The target was a putative acetyltransferase from Actinomycetes.

Target sequence: MSDNDAAGDGIEIREVAVDSAEAAALLRTYFDDVAGRYYGRPAAEAELDEAMAADPSDAFSPPHGAFLMARRGDEPVGCVGLAPLSEGVLELGRMFVLPAVRGRGLGTRLLNAAEEIARGRGAPAIRLNTRHDLVEARALYRANGYGEIPAYTDGPYAEVFFEKRLR

Starting minibinder sequence: ETIFQRAIKALEKIFREAGIKNDEAVREHAIHVVFPFLGGPPTPEQLELRKKLFEKYGIKYEEVGNKIISSEEEFEKFLEKLLQ

Predicted starting complex, target first:
Amino acid sequence: MSDNDAAGDGIEIREVAVDSAEAAALLRTYFDDVAGRYYGRPAAEAELDEAMAADPSDAFSPPHGAFLMARRGDEPVGCVGLAPLSEGVLELGRMFVLPAVRGRGLGTRLLNAAEEIARGRGAPAIRLNTRHDLVEARALYRANGYGEIPAYTDGPYAEVFFEKRLR
Amino acid sequence: ETIFQRAIKALEKIFREAGIKNDEAVREHAIHVVFPFLGGPPTPEQLELRKKLFEKYGIKYEEVGNKIISSEEEFEKFLEKLLQ
């Protein structure tokens, strides 16, 4: 048993290398989930390969970023990453929980673990971008002290942005 | 180079010629056209741009809520026509 199993469900959260085989496999599942929500079907394999190359995860690496993985035993079941922005601010991304373990507070546990890392690094804030149509994600962030802010990117992406000041 | 990579480059040229000067924005717009599921839903301007591109190249699509959806076959045709 582990101190990380605060919910008693056998799930532990640890920092891992984002380029490890297990992280890559879980991230592929994450990208397929995002594509599936858009199309209503799985993405083609070549489409996933190229989409992941176009939106790479390497920024979720030390010393300036981090990648956290939740495991049930040896099974990866969720993840979250932190990537550097400017002025020491970190951007949260790759928040993902497998369907089979949703509704158990794992999203909050992943968010808290990411915030602990950010505080340990002296980050003044965590920022993130979330889709307007992801209502449960917005509720998660609001419940954990995140407030909506104006957009901090000028790309074609979602309009809902959040920030939590850590200092 | 894959067809996806070549299509992104072609779109970057189109967007730069249309007046988008920020290199990061040019690339993000191009990526979003090729992989619409990355990031969040597009702005109204991006939805209109996607419709215009599909119509320009004779691509059949449906507008479903805030999405512009084509079949896999029609999207493959779109990518090929961008490269002609």

All structures and binding outcomes described here were computed predictions, not measurements.

Trial 1 made the swap F37Y in a binder loop, and the variant was predicted to bind far worse than the start. The original phenylalanine lay among target V34, A35, Y38, Y39, E47 and A51, with its backbone hydrogen-bonded to target R131. The tyrosine variant could not be placed reliably on the target, so contacts did not explain the cost of the added hydroxyl. The start remained the incumbent.

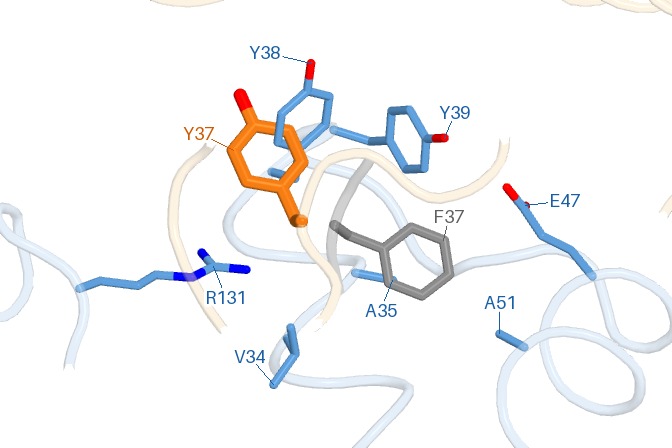
F37Y overlaid on the incumbent's pose, with the old side chain in gray, the new one in orange, and target residues including Y38, Y39 and E47 in blue. Here and below, any dashes link polar atoms that lie close in one sampled model; a bond that most other predictions lack is treated as absent in the text.

Trial 2 combined E28Q, H32Y and F37M and underperformed heavily in silico. In the binder's second helix, E28 had only grazed the target loop from D154 to Y157, while H32 had rested on target P156 and Y157. Losing the aromatic ring at binder position 37 may have loosened the packing there, but no dependable complex emerged and the swaps could not be separated.

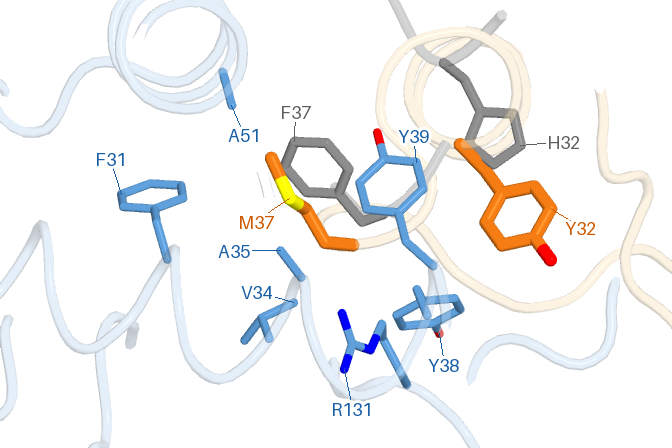
F37M and H32Y, shown with target residues including F31, V34, Y38 and Y39.

In trial 3, A25I with F37Y gave much worse predicted binding. Binder A25, in the second helix, had made marginal contact with target D154. A larger hydrophobic side chain there did not rescue the tyrosine variant, whose position on the target again stayed uncertain.

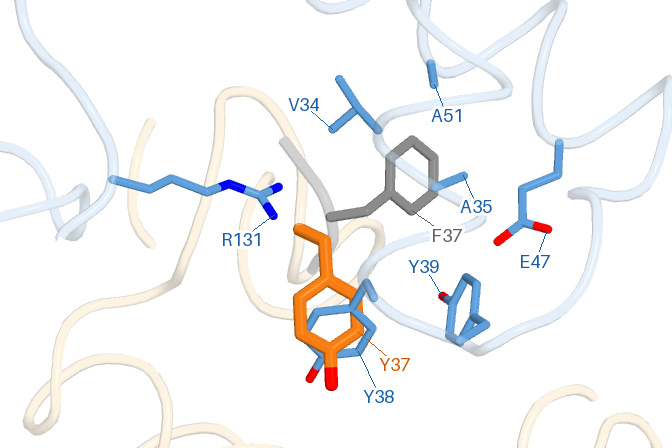
F37Y superimposed on the incumbent's pose, among target V34, A35, Y38, Y39 and E47.

Trial 4 introduced E28V, P42L and I69A, which together were predicted to bind worse. Binder E28 and the loop residue P42 had both brushed target P156, and I69, in the binder's second strand, had leaned on target Y38. Alanine would offer that ring less nonpolar surface, although without a reliable complex this was only one possible cause.

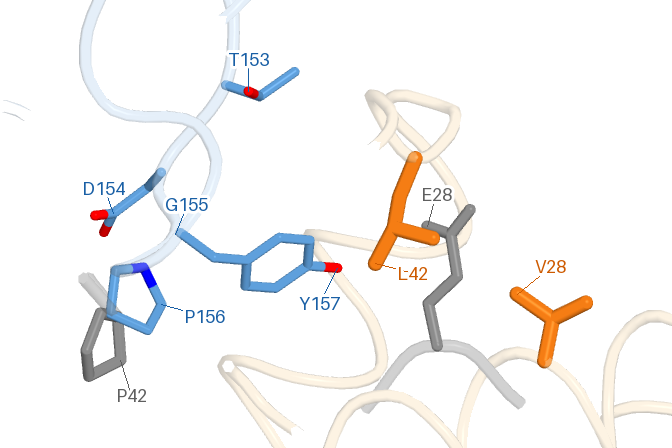
E28V and P42L, shown with the target loop from T153 to Y157.

Trial 5 altered one binder loop with P36M, G39W and G40F, and it fell far short of the incumbent in silico. Binder P36 had sat against target Y38 and Y39, the G39 backbone had hydrogen-bonded to target R131, and G40 had lain at the edge of target R131 and Y157. No convincing binding mode was found. Replacing a proline and both glycines with large residues plausibly reshaped or crowded the loop.

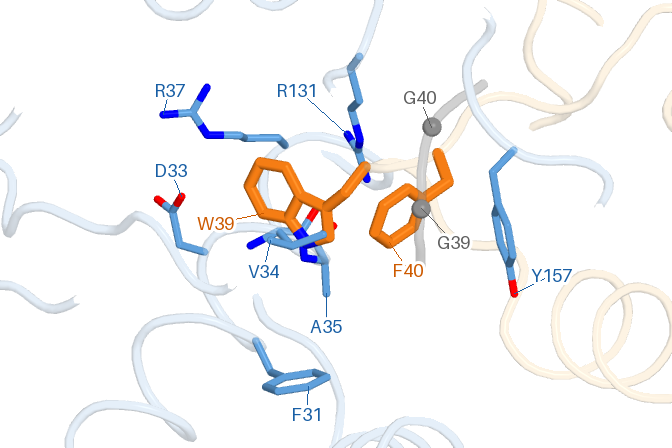
G39W and G40F laid onto the incumbent's pose, with target residues including F31, V34, R131 and Y157.

The swaps in trial 6 were F37K, G39R and E72P, and predicted binding was far worse. They put positive charge where the binder loop had met a largely nonpolar patch and the positive target R131. They also removed the salt bridge from E72, in the binder's fourth helix, to target R41. Any of these changes could have contributed, and the variant's placement was too uncertain to tell.

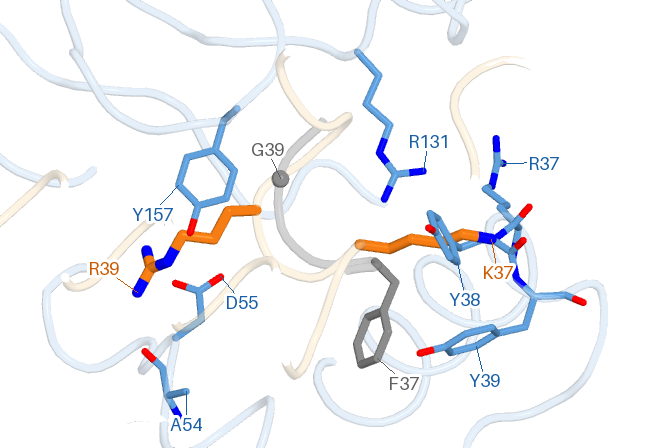
F37K and G39R overlaid on the incumbent's pose, with target Y38, Y39, D55 and R131.

Trial 7 paired I3R with E72P and underperformed by a wide margin in silico. Binder I3, in the first helix, had no consistent contact with the target, whereas E72 had paired with target R41. The variant yielded no trustworthy complex, leaving it open whether the lost ion pair or a disturbance of the binder's own fold mattered.

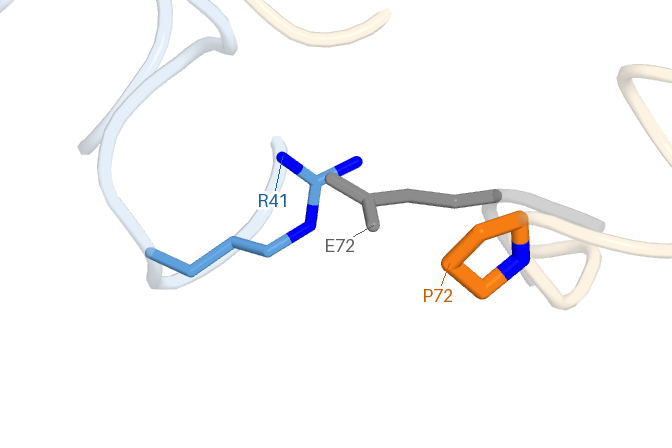
E72P superimposed on the incumbent's pose, beside target R41.

Trial 8, comprising Q5E, P36F and L38F, was predicted to bind far worse. Binder Q5, in the first helix, had lightly touched target E50. In the binder loop, P36 had met target Y38 and Y39, and L38 had fitted against target F31, A51 and D55. Repulsion from target E50 and crowding by the new rings were both plausible, but no reliable arrangement was available to check. The start was still the incumbent.

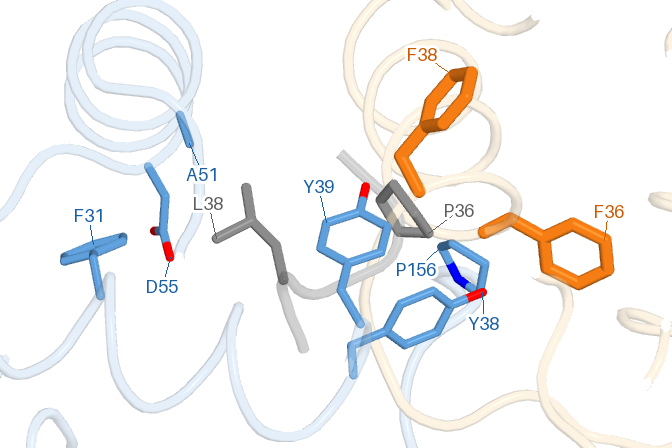
L38F and P36F laid onto the incumbent's pose, with target F31, Y38, Y39, A51 and D55.

Trial 9 combined E28K with F37Y and outperformed the incumbent in silico. Where the glutamate had hardly engaged the target, binder K28 hydrogen-bonded to the backbone of target D154. Binder Y37 kept the phenylalanine's packing partners and gained a hydrogen bond to target E47. Backbone bonds from binder positions 37 and 39 to target R131 disappeared, while new ones joined binder G40 to target E159 and binder S70 to target R41.

Since F37Y alone had done poorly, E28K made the difference in this background, perhaps because lysine suited the neighborhood of the acidic target D154 better than glutamate did. Both swaps were carried forward.

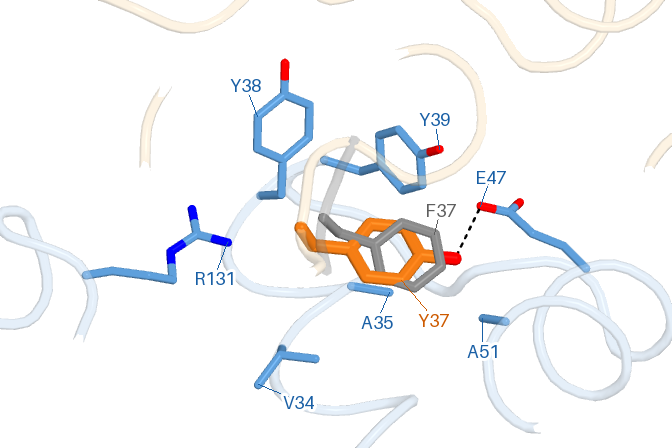
F37Y, shown with target V34, A35, Y38, Y39, E47, A51 and R131.

Trial 10 applied the reversion Y37F together with E72P, leaving predicted binding about the same. Binder F37 lost the hydrogen bond to target E47 but retained the same neighbors. Binder E72 had by now become peripheral, and the proline rested against target R41. Neither the hydroxyl nor the glutamate appeared essential here, though offsetting effects were possible. The incumbent was kept.

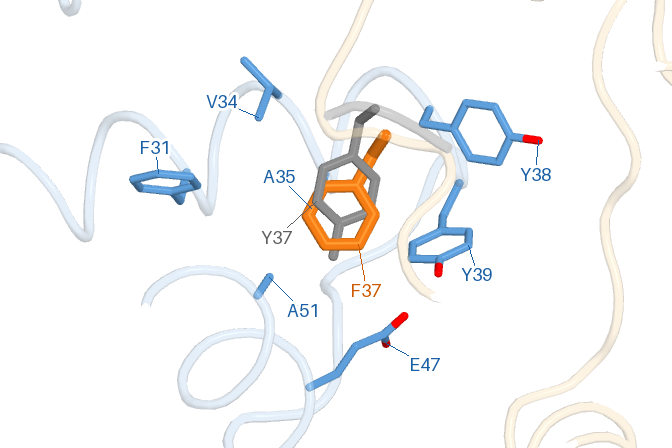
Y37F, shown with target residues including V34, Y38, Y39 and E47.

With T2S, H32Y and G39V, trial 11 was predicted to bind better. Binder V39 lay against target Y157 and restored the backbone hydrogen bond to target R131, which the incumbent's glycine had scarcely reached. Binder S2 preserved the threonine's hydrogen bond to target E50, and Y32, like the histidine, contacted target Y157. Nearby, binder E24 and K28 gained contacts with target T153, and binder R27 bonded to the backbone of target A54 as I31 lost touch with it. Fuller packing around target Y157 was a reasonable explanation, but no swap was tested alone. All three entered the incumbent.

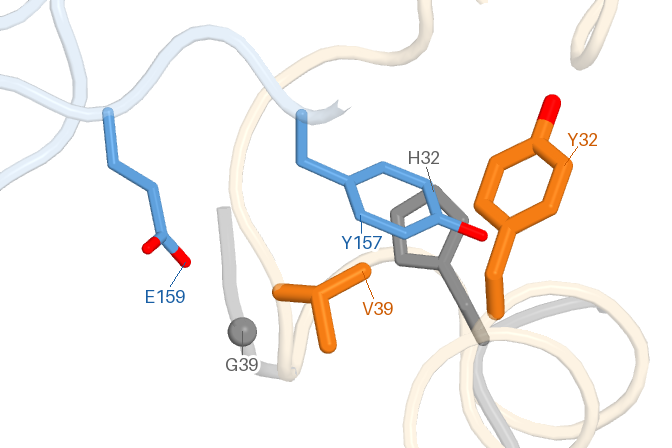
G39V and H32Y, shown with target Y157 and E159.

Trial 12 made the swaps F4Y, Q5M and K67Q and underperformed severely in silico. In the binder's first helix, F4 had covered target E47 and E50, with Q5 on the fringe. In its second strand, K67 had lain along target Y38 and hydrogen-bonded to the backbone of target R37. A shorter, neutral glutamine might not have reproduced those contacts, but the variant had no well-defined position and the cause stayed unresolved.

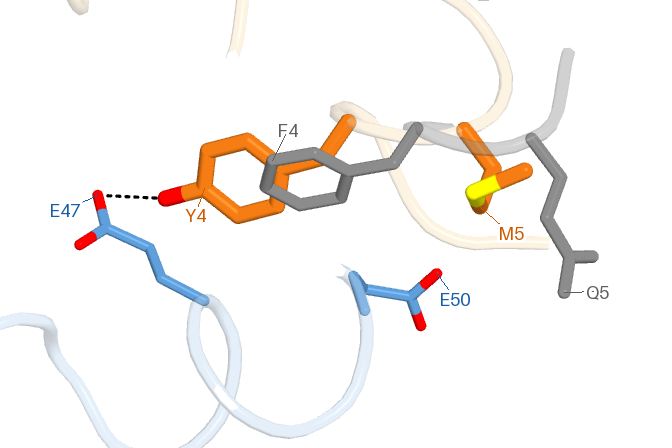
F4Y and Q5M, shown with target E47 and E50.

Trial 13 tested I68L alone, and predicted binding improved. This residue in the binder's second strand hydrogen-bonded through its backbone to target Y38 both before and after the swap. The only new contact was elsewhere, a hydrogen bond from binder E24 to the backbone of target D154. Local contacts therefore did not explain the gain, although leucine may have adjusted the binder's internal packing. The variant became the incumbent.

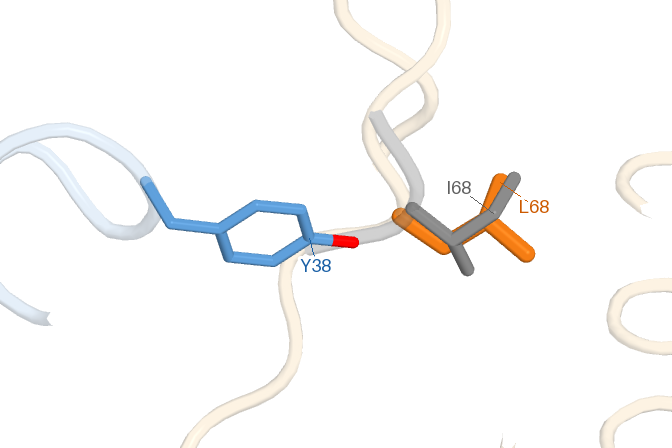
I68L, shown with target Y38.

In trial 14, Y37F with P41L was predicted to bind far worse. Binder F37 again kept its packing and gave up the bond to target E47. In the same binder loop, L41 retained the proline's contacts with target H132 and A158 but touched target D133 instead of R131. Binder N22 lost its hold on target D154 and binder E24 left target T153, despite some added contacts elsewhere. Because Y37F had been tolerated in trial 10, P41L was the likelier cause, though the backgrounds differed.

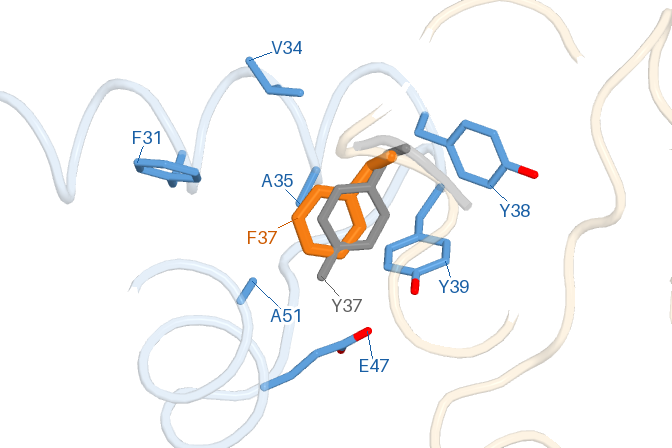
Y37F among target F31, V34, A35, Y38, Y39, E47 and A51.

Trial 15 brought together F4R, K28A and Y37K, and it trailed the incumbent badly in silico. The swaps removed the binder rings that had contacted target E47 and its helical neighbors. They also cut back the lysine that had hydrogen-bonded to target T153 and D154 and lain against Y157. No credible complex resulted, consistent with weakening both regions of the interface at once.

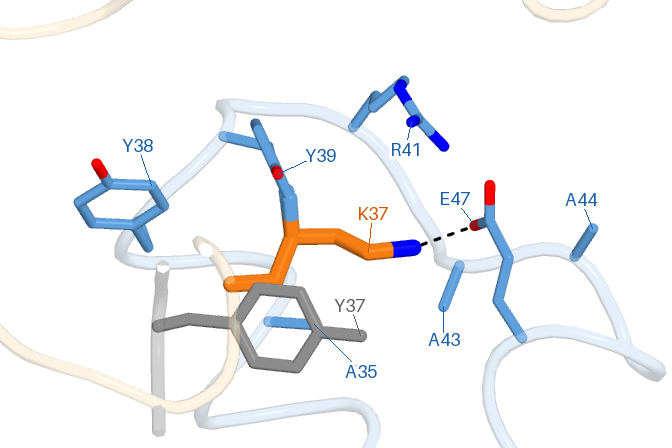
Y37K, shown with target residues including Y38, Y39, R41 and E47.

Trial 16 introduced N22R, Y32D and E72Q, and the variant was predicted to bind much worse. At binder loop position 22, a salt bridge to target D154 replaced the asparagine's hydrogen bond, but binder E24 and K28 lost their bonds to that residue's backbone. Binder D32 still touched target Y157, though with a small charged group in place of a ring, and Q72 only skimmed target A44, where the glutamate had packed. Poorer fit along the target loop may have outweighed the new ion pair.

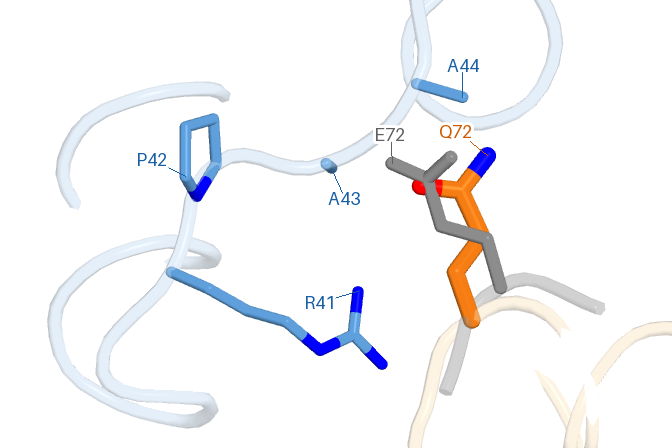
E72Q, shown with target R41, P42, A43 and A44.

The best design overall came from trial 13 and carried T2S, E28K, H32Y, F37Y, G39V and I68L. It was predicted to bind far better than the start, with a confidently modelled interface.

Final sequence: ESIFQRAIKALEKIFREAGIKNDEAVRKHAIYVVFPYLVGPPTPEQLELRKKLFEKYGIKYEEVGNKLISSEEEFEKFLEKLLQ

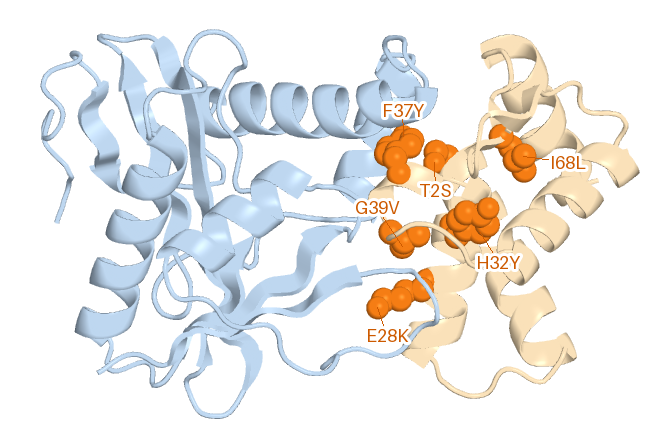
The whole final complex, with the target in pale blue, the binder in pale orange and side chains that differ from the start as orange spheres.

The predictions favored a binder that laid a nonpolar loop across the target's helical patch. Binder F35, P36 and L38 flanked an aromatic residue at position 37, which sat among target V34, A35, Y38, Y39, E47 and A51. Either phenylalanine or tyrosine could serve, but tyrosine did well only alongside K28.

At the target loop from T153 to A158, the favored binder offered lysine at 28 and asparagine at 22 for hydrogen bonding, with H29, Y32 and V39 around target Y157 and proline at 41 against target R131, H132 and A158. Binder K67, L68 and I69 engaged target Y38, with leucine preferred over isoleucine at 68. A small hydroxyl-bearing residue at binder position 2 and phenylalanine at 4 met target E50.

The predictions argued against lysine or methionine at binder position 37, bulkier residues at 36, 38, 40 and 41, tryptophan or arginine at 39, aspartate at 32, and replacing F4 or shortening K28, K67 or I69. These cautions came from combined swaps, so each was less certain than the isolated evidence for K28 and L68.